# Designing a minibinder for a barstar family protein from Asaia

The target is a barstar family protein from Asaia, or possibly one domain of it.

Target sequence: MSGIFELGSKEIPNNRESVVYYVPTGISGLEDFFNIFRTLLNFPSYFGFNWNAFDECITDLDWITYYEVWIVFSDTPNISERDLKILNNIMIDAVDHWSRTKEKNLSVVAPHGFLGAGITTK

Starting binder sequence: DDDESKEEKKKKMLKDIKFVFLRVMHLFNKIRKLVMEFLKKIKENADDDDEEVRKKEFDQFMYKFRRLLQRYQRAMKELEALIKRFLAQ

Modelled complex:
């Protein structure tokens, strides 16, 4: 249920039990990324615009009342390769966290190759 | 020699400390709520005759509790580091 999926490989829900966050395209730079996510997901007041705070928000989600949460990337954010690796690790860990606690179902949709999306072992 | 730039840097550092402190307080409150909810649950189910259900509920609580403690401890270490850096100027 929780997972990271390639863009176009899953039907994105439109129902009352889910919320879908469409990440704007053309994100440029880390500050732009944090500002966009803060606004899009309505991050709480403890969010301090760094990776540790982002990680906590994605693992917390207490302010989101929906059980099913979808985050949809239509492109790869234009941030450093180092920051992309950090983002990748955070999203993988968050999906694992929610799969184990089962308090929410987190689905992250990404273009091929971003966050490991579309990489199959046949 | 730019006093305004130094003052802006100090304001930024204090703002960062405030954000991490808020995150620490948030995590502490999550731990408090988790513990209180578990205590309420065991009090309400004191006569529960299903030992397997009780064990599963305790294991789930302990997993969540340990995870929250780890998150809290990391935030506390982050706060300590920021305060030390601020005091060292």
């Amino acid at each position: 249920m929780s997972g990271i999926f390639e863009l176009g490989s899953k039907e994105i829900p439109n129902n009352r039990e889910s919320v879908v966050y469409y990440v704007p395209t053309g994100i440029s730079g880390l500050e732009d990324f944090f500002n966009i996510f803060r606004t899009l997901l309505n991050f709480p007041s403890y969010f301090g615009f760094n990776w540790n705070a982002f990680d906590e928000c994605i693992t917390d989600l207490d302010w989101i009342t929906y059980y099913e949460v979808w985050i949809v990337f239509s492109d790869t954010p234009n941030i450093s390769e180092r920051d992309l690796k950090i983002l990748n690790n955070i999203m993988i860990d968050a999906v694992d966290h929610w799969s184990r606690t089962k308090e929410k179902n987190l689905s992250v949709v990404a273009p091929h190759g971003f966050l490991g999306a579309g990489i199959t072992t046949k | 020699d730019d006093d305004e730039s130094k003052e802006e840097k100090k304001k930024k550092m204090l703002k960062d400390i405030k954000f991490v402190f808020l995150r620490v307080m948030h995590l502490f409150n999550k731990i408090r709520k988790l513990v209180m909810e578990f205590l309420k649950k065991i009090k309400e189910n004191a006569d529960d005759d299903d030992e397997e259900v009780r064990k599963k509920e305790f294991d789930q609580f302990m997993y969540k509790f340990r995870r929250l403690l780890q998150r809290y401890q990391r935030a506390m270490k982050e706060l300590e580091a920021l305060i030390k850096r601020f005091l060292a100027q």

All structures and binding outcomes here are predicted from models of the complex rather than measured.

1. Q: What does Arg23→Asn do in the binder's first helix?

A: Predicted affinity falls sharply. Arg23 lies against the target's Tyr46, Asn52 and Glu56, whereas the shorter Asn only grazes Tyr46 and Glu56. New contacts elsewhere, including a salt bridge from binder Arg67 to target Asp93, do not compensate. A short polar side chain seems unable to fill this site, and the starting design remains the baseline.

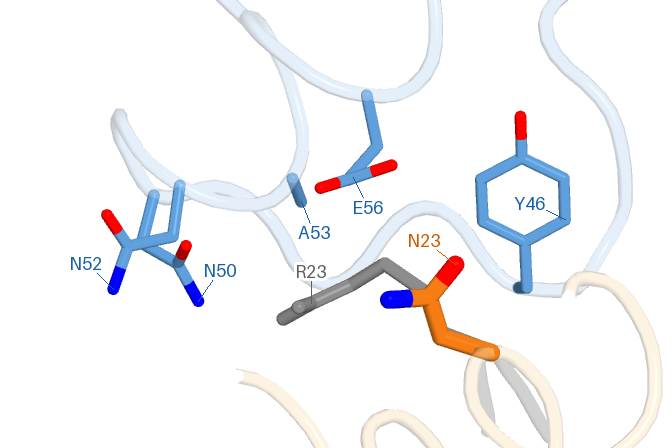
Arg23→Asn near target Tyr46, Asn52 and Glu56, with the old side chain in gray, the new one in orange and target residues in blue. Only one of the repeated predictions is pictured each time, with dashes for its possible hydrogen bonds; the description keeps to bonds found in a majority of the models.

2. Q: How does Phe19→Trp, one turn earlier in that helix, fare?

A: The modelled interface deteriorates. Phe19 rests on the target's loop residues Phe47 and Gly48, and Trp keeps both while also reaching Phe49. The contacts alone do not explain the loss, though the larger ring may fit the loop less comfortably. Phe19 stays.

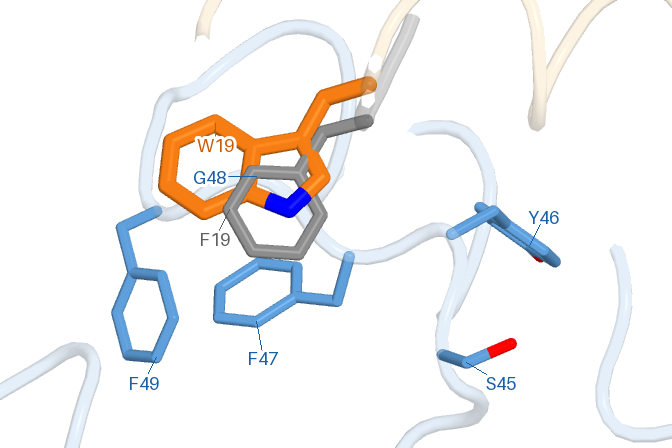
Phe19→Trp beside target Phe47, Gly48 and Phe49.

3. Q: What happens with Arg23→Val + Lys64→Tyr, one substitution in each binder helix?

A: This variant is far less likely to bind, by the model, which cannot place it reliably on the target. Val is much shorter than the Arg that spans target Tyr46, Asn52 and Glu56, and Tyr lacks the charge that pairs Lys64 with target Glu103. Either could matter, and neither is kept.

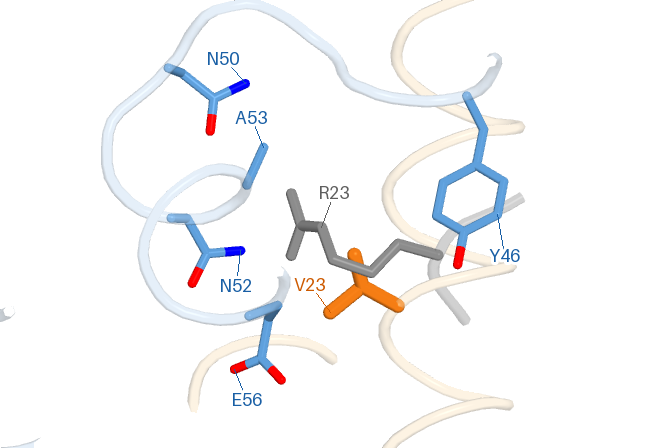
Arg23→Val with target Tyr46, Asn52 and Glu56.

4. Q: What is the effect of Arg23→Thr alone?

A: Predicted affinity decreases steeply. Of Arg's partners on the target, Thr retains only a faint touch on Tyr46, and binder Glu78 no longer lies closely against target Asn52. As with Asn, a small polar residue probably leaves the site underfilled. The baseline is unchanged.

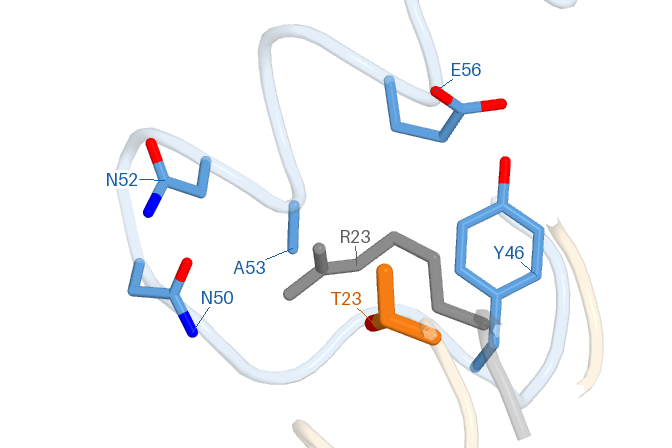
Arg23→Thr with target Tyr46, Asn52 and Glu56.

5. Q: How does the binder respond to Phe19→Leu + Glu78→Asp?

A: The pair is predicted to be deleterious. Leu contacts the target's Tyr46 in place of Phe47 and Gly48. On the second helix, Asp78 preserves the hydrogen bond to target Asn52 but fits less closely against it, while binder Arg74 moves in. Both side chains are smaller than before, and their effects cannot be separated. Both are dropped.

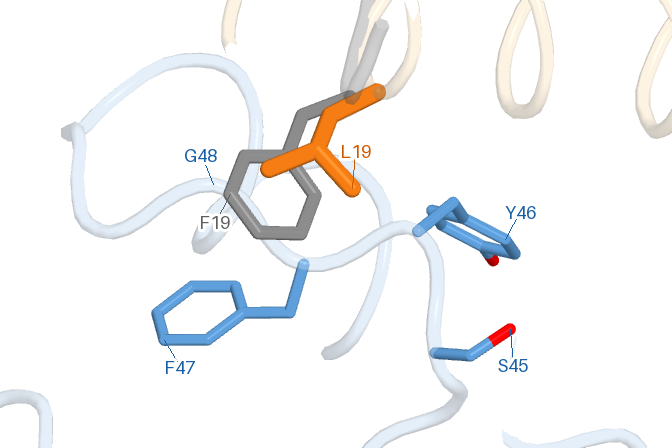
Phe19→Leu near target Tyr46, Phe47 and Gly48.

6. Q: And Phe19→Asp + Glu78→Asp?

A: Here the modelled interface deteriorates badly, and the baseline stands. Asp19 also trades the target's Phe47 and Gly48 for Tyr46, and Asp78 again hydrogen-bonds to target Asn52. This variant differs from the previous one only at binder position 19, so Asp suits that position less than Leu does. Setting a charge against a largely nonpolar stretch of loop probably costs water contacts that nothing replaces.

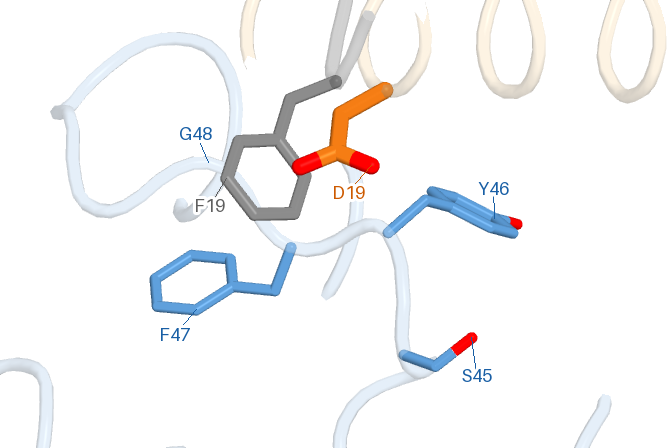
Phe19→Asp near target Tyr46, Phe47 and Gly48.

7. Q: What does Arg23→Leu do?

A: Predicted affinity rises, and this variant becomes the baseline. Leu keeps Arg's contacts with target Tyr46, Asn52 and Glu56 and adds Ala53. Binder His26 now hydrogen-bonds to target Glu56, and binder Lys30 forms a salt bridge with Glu56 while giving up target Asp62. Position 23 evidently needs no positive charge. Leu is close to Asn in size, which suggests that the site favors nonpolar bulk with enough reach to meet the tyrosine ring and alanine methyl group.

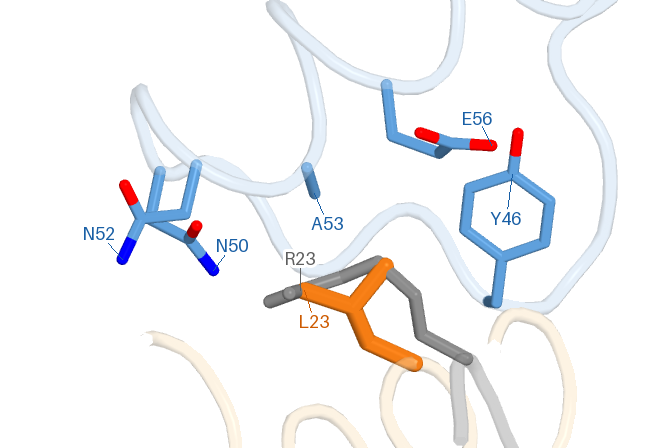
Arg23→Leu among target Tyr46, Asn52, Ala53 and Glu56.

8. Q: Does Phe86→Tyr, near the binder's C-terminus, change anything?

A: It is predicted to be neutral. Neither ring makes lasting contact with the target, so the added hydroxyl has no partner there. The baseline keeps Phe86.

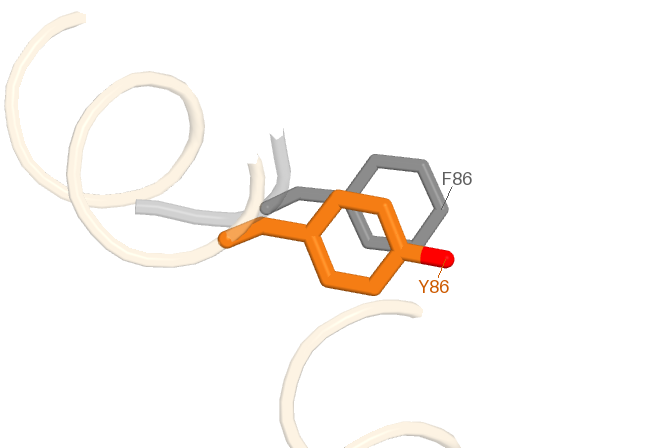
Phe86→Tyr, with no target residue close enough to be drawn.

9. Q: What comes of Leu23→Ala + Gln60→Glu?

A: The model finds this variant much less likely to bind and settles on no trustworthy arrangement of the complex. Ala removes most of the side chain that meets target Tyr46, Asn52, Ala53 and Glu56. Glu replaces a Gln that hydrogen-bonds to the backbone of target Arg100, and it cannot normally donate such a bond. Other small residues at position 23 also fare poorly, but Ala's share is not isolated here. Both substitutions are discarded.

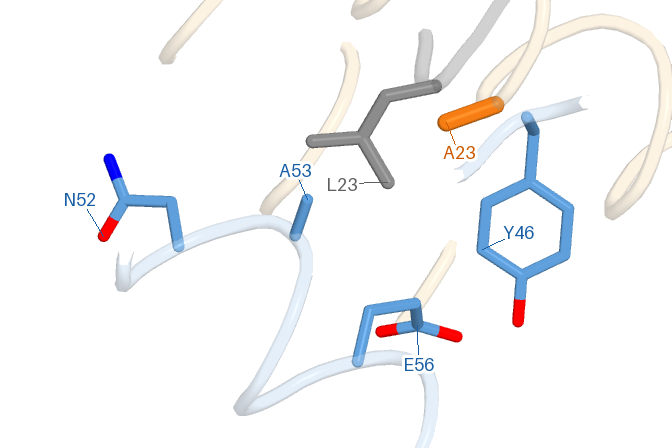
Leu23→Ala with target Tyr46, Asn52, Ala53 and Glu56.

10. Q: How does Leu27→Lys, in the first helix, turn out?

A: Predicted affinity falls a long way. Lys keeps Leu's contact with target Glu56 and adds a salt bridge to it, as does binder Arg74. However, binder Leu23 loses target Asn52 and Ala53, and binder His26 loses its hydrogen bond to Glu56. The extra charge may crowd an already well-served carboxylate and unseat its neighbors. Leu27 stays in the baseline.

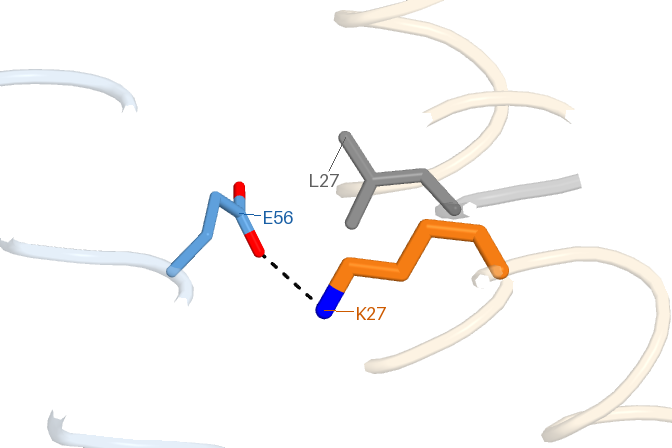
Leu27→Lys beside target Glu56.

11. Q: What about Phe19→Met + Arg71→Tyr?

A: Predicted affinity decreases, so neither is carried forward. Met touches the target's Tyr46 and Gly48 but leaves Phe47. In the baseline, binder Arg71 forms salt bridges with target Asp55, Glu56 and Asp93 and hydrogen-bonds to Thr59. Tyr lies against Asp55, Glu56 and Thr59 and hydrogen-bonds to Asp55 and Thr59, but offers no charge to this acidic patch. That is a plausible cost, although Met may contribute too.

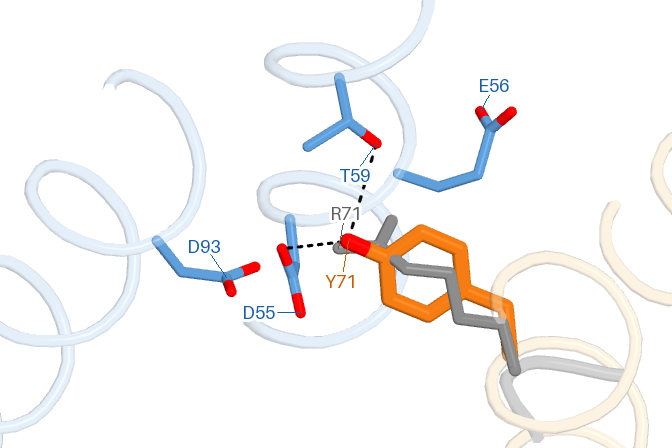
Arg71→Tyr among target Asp55, Glu56, Thr59 and Asp93.

12. Q: What does Arg67→Pro do in the second helix?

A: It is predicted to be strongly deleterious and is not kept. Arg67 forms a salt bridge with target Asp93 and both touches and hydrogen-bonds to His97, while Pro holds no lasting contact. Binder Gln60 and Tyr63 also lose interactions with target His97, Arg100 and Thr101. Proline lacks the backbone NH that a helix relies on, so distortion may explain why the damage spreads.

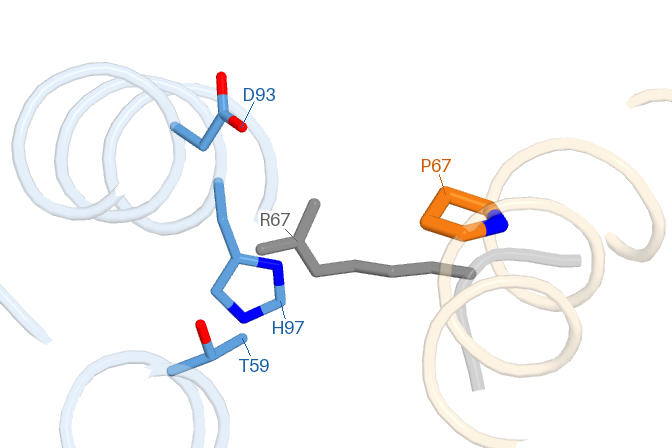
Arg67→Pro near target Thr59, Asp93 and His97.

13. Q: How does Arg71→Ala + Glu78→Arg compare with the baseline?

A: Binding becomes far less likely, by the model, and no dependable complex emerges. Ala cannot supply Arg71's salt bridges to target Asp55, Glu56 and Asp93. Arg78 reverses the charge of a residue that hydrogen-bonds to target Asn52. Either change could be responsible, and both are dropped.

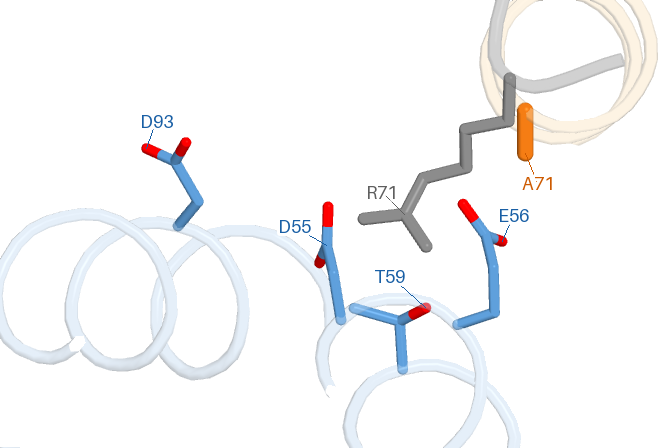
Arg71→Ala with target Asp55, Glu56, Thr59 and Asp93.

14. Q: What happens with Arg67→His?

A: The modelled interface deteriorates, though less than with Pro. His still touches target His97 but loses the hydrogen bond to it and the salt bridge to Asp93. Binder Arg71 also lets go of target Asp93 and Thr59. Shorter and mostly uncharged, His seems unable to replace a long cation, so Arg67 remains.

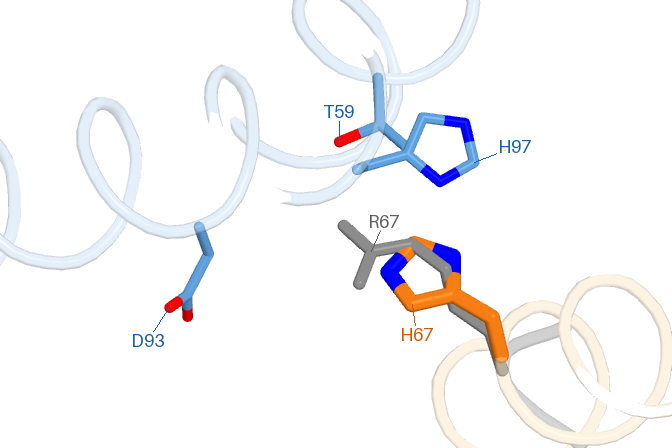
Arg67→His near target Thr59, Asp93 and His97.

15. Q: What is the result of Leu27→Ile + Gln60→Leu?

A: Predicted affinity increases, and both substitutions join Leu23 in the baseline. Ile27 lies against target Glu56, as Leu did. Leu60 exchanges Gln's hydrogen bond to the backbone of target Arg100 for contact with Thr101, and binder His26 loses its hydrogen bond to Glu56. A nonpolar fit may be worth more here than those hydrogen bonds, but neither substitution can take the credit alone.

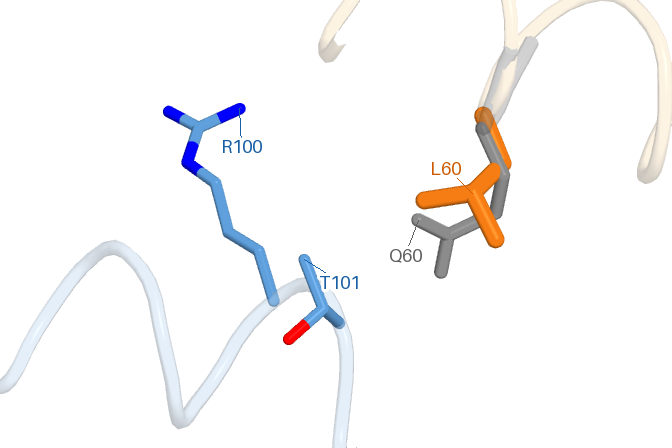
Gln60→Leu beside target Arg100 and Thr101.

16. Q: How does Lys30→Arg + Glu78→Gln fare?

A: Predicted affinity holds about level. Binder Lys30 forms salt bridges with target Glu56 and Asp60. Arg keeps the bridge to Glu56, merely touches Asp60, and adds a hydrogen bond to the backbone of Thr59. Gln78 preserves the hydrogen bond to target Asn52 and sits closer to it. These look like even trades, and the baseline is retained.

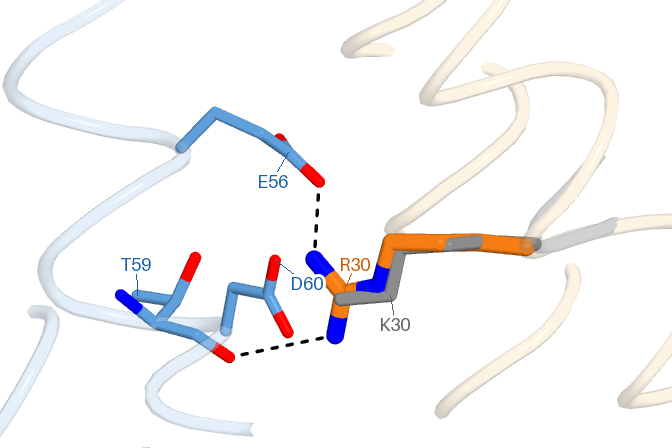
Lys30→Arg near target Glu56, Thr59 and Asp60.

17. Q: What does Asn45→Gln do at the end of the binder's first helix?

A: The modelled interface is essentially unchanged. Neither amide engages the target consistently, so the extra length seems to make little difference. Asn45 stays.

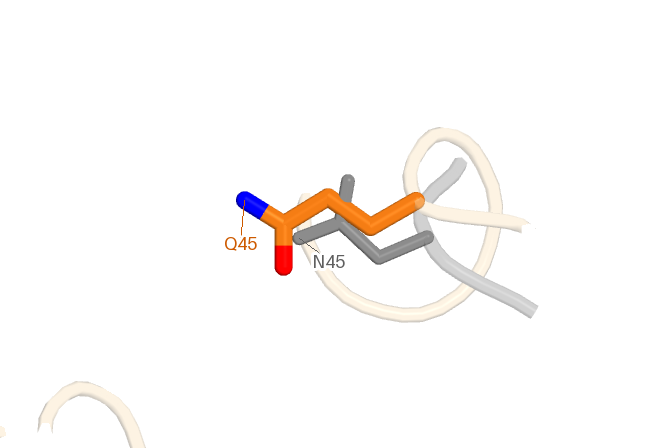
Asn45→Gln, with no target residue near enough to be shown.

18. Q: What follows from Phe19→Thr + Lys30→Arg?

A: Predicted affinity falls, and neither is adopted. Thr touches target Gly48, as Phe does in this baseline, and Arg30 makes the same contacts as in variant 16. On the other helix, binder Tyr63 and Arg67 lose their hold on target His97. Arg30 was tolerated alongside Gln78, which casts suspicion on Thr19 without isolating it.

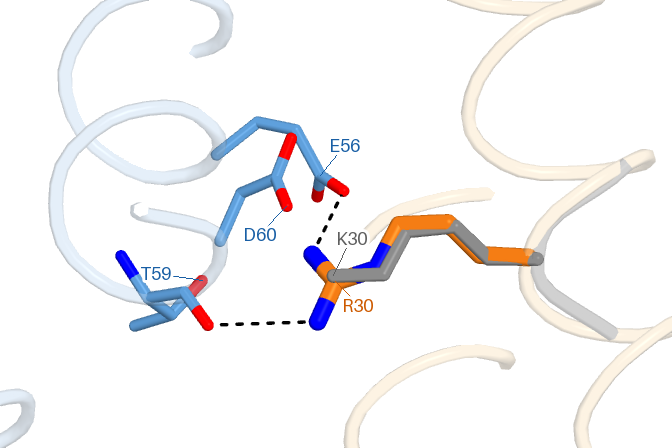
Lys30→Arg with target Glu56, Thr59 and Asp60.

The best design is variant 15, which carries Arg23→Leu + Leu27→Ile + Gln60→Leu. It has higher predicted affinity than the starting design, and its interface is modelled with confidence.

Final binder sequence: DDDESKEEKKKKMLKDIKFVFLLVMHIFNKIRKLVMEFLKKIKENADDDDEEVRKKEFDLFMYKFRRLLQRYQRAMKELEALIKRFLAQ

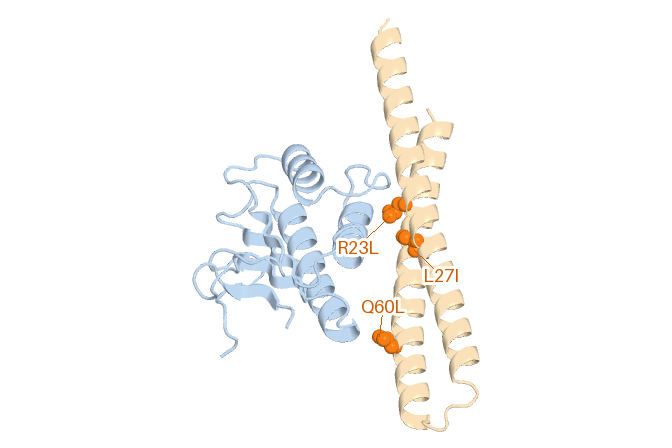
The final complex, with the target in pale blue, the binder in pale orange and side chains that differ from the start as orange spheres.

So what does this target want from a binder? On the first helix, the predictions favor nonpolar side chains over the target's Tyr46, Gly48 and Ala53. The clearest case is Leu at binder position 23, with Leu22 also meeting Tyr46. Phe is favored at position 19, where every variant with a replacement fares worse, although only Trp is tested alone. Binder position 27 suits Leu or Ile, while His26 and Lys30 engage target Glu56 and Asp60.

On the second helix, the predictions favor long, positively charged side chains facing the target's Asp55, Glu56 and Asp93. Binder Arg67 has the most direct support, and Arg71 and Arg74 add salt bridges. At one end, binder Leu60, Tyr63 and Lys64 cover target His97, Arg100, Thr101 and Glu103. At the other, Glu78 hydrogen-bonds to target Asn52, a role Gln can also fill.

The predictions argue against small or short polar residues at binder position 23, Asp or Trp at 19, Lys at 27, and Pro or His at 67. Conservative changes away from the interface, at 45 and 86, make little difference. An added contact or salt bridge is best judged by what happens to the contacts around it.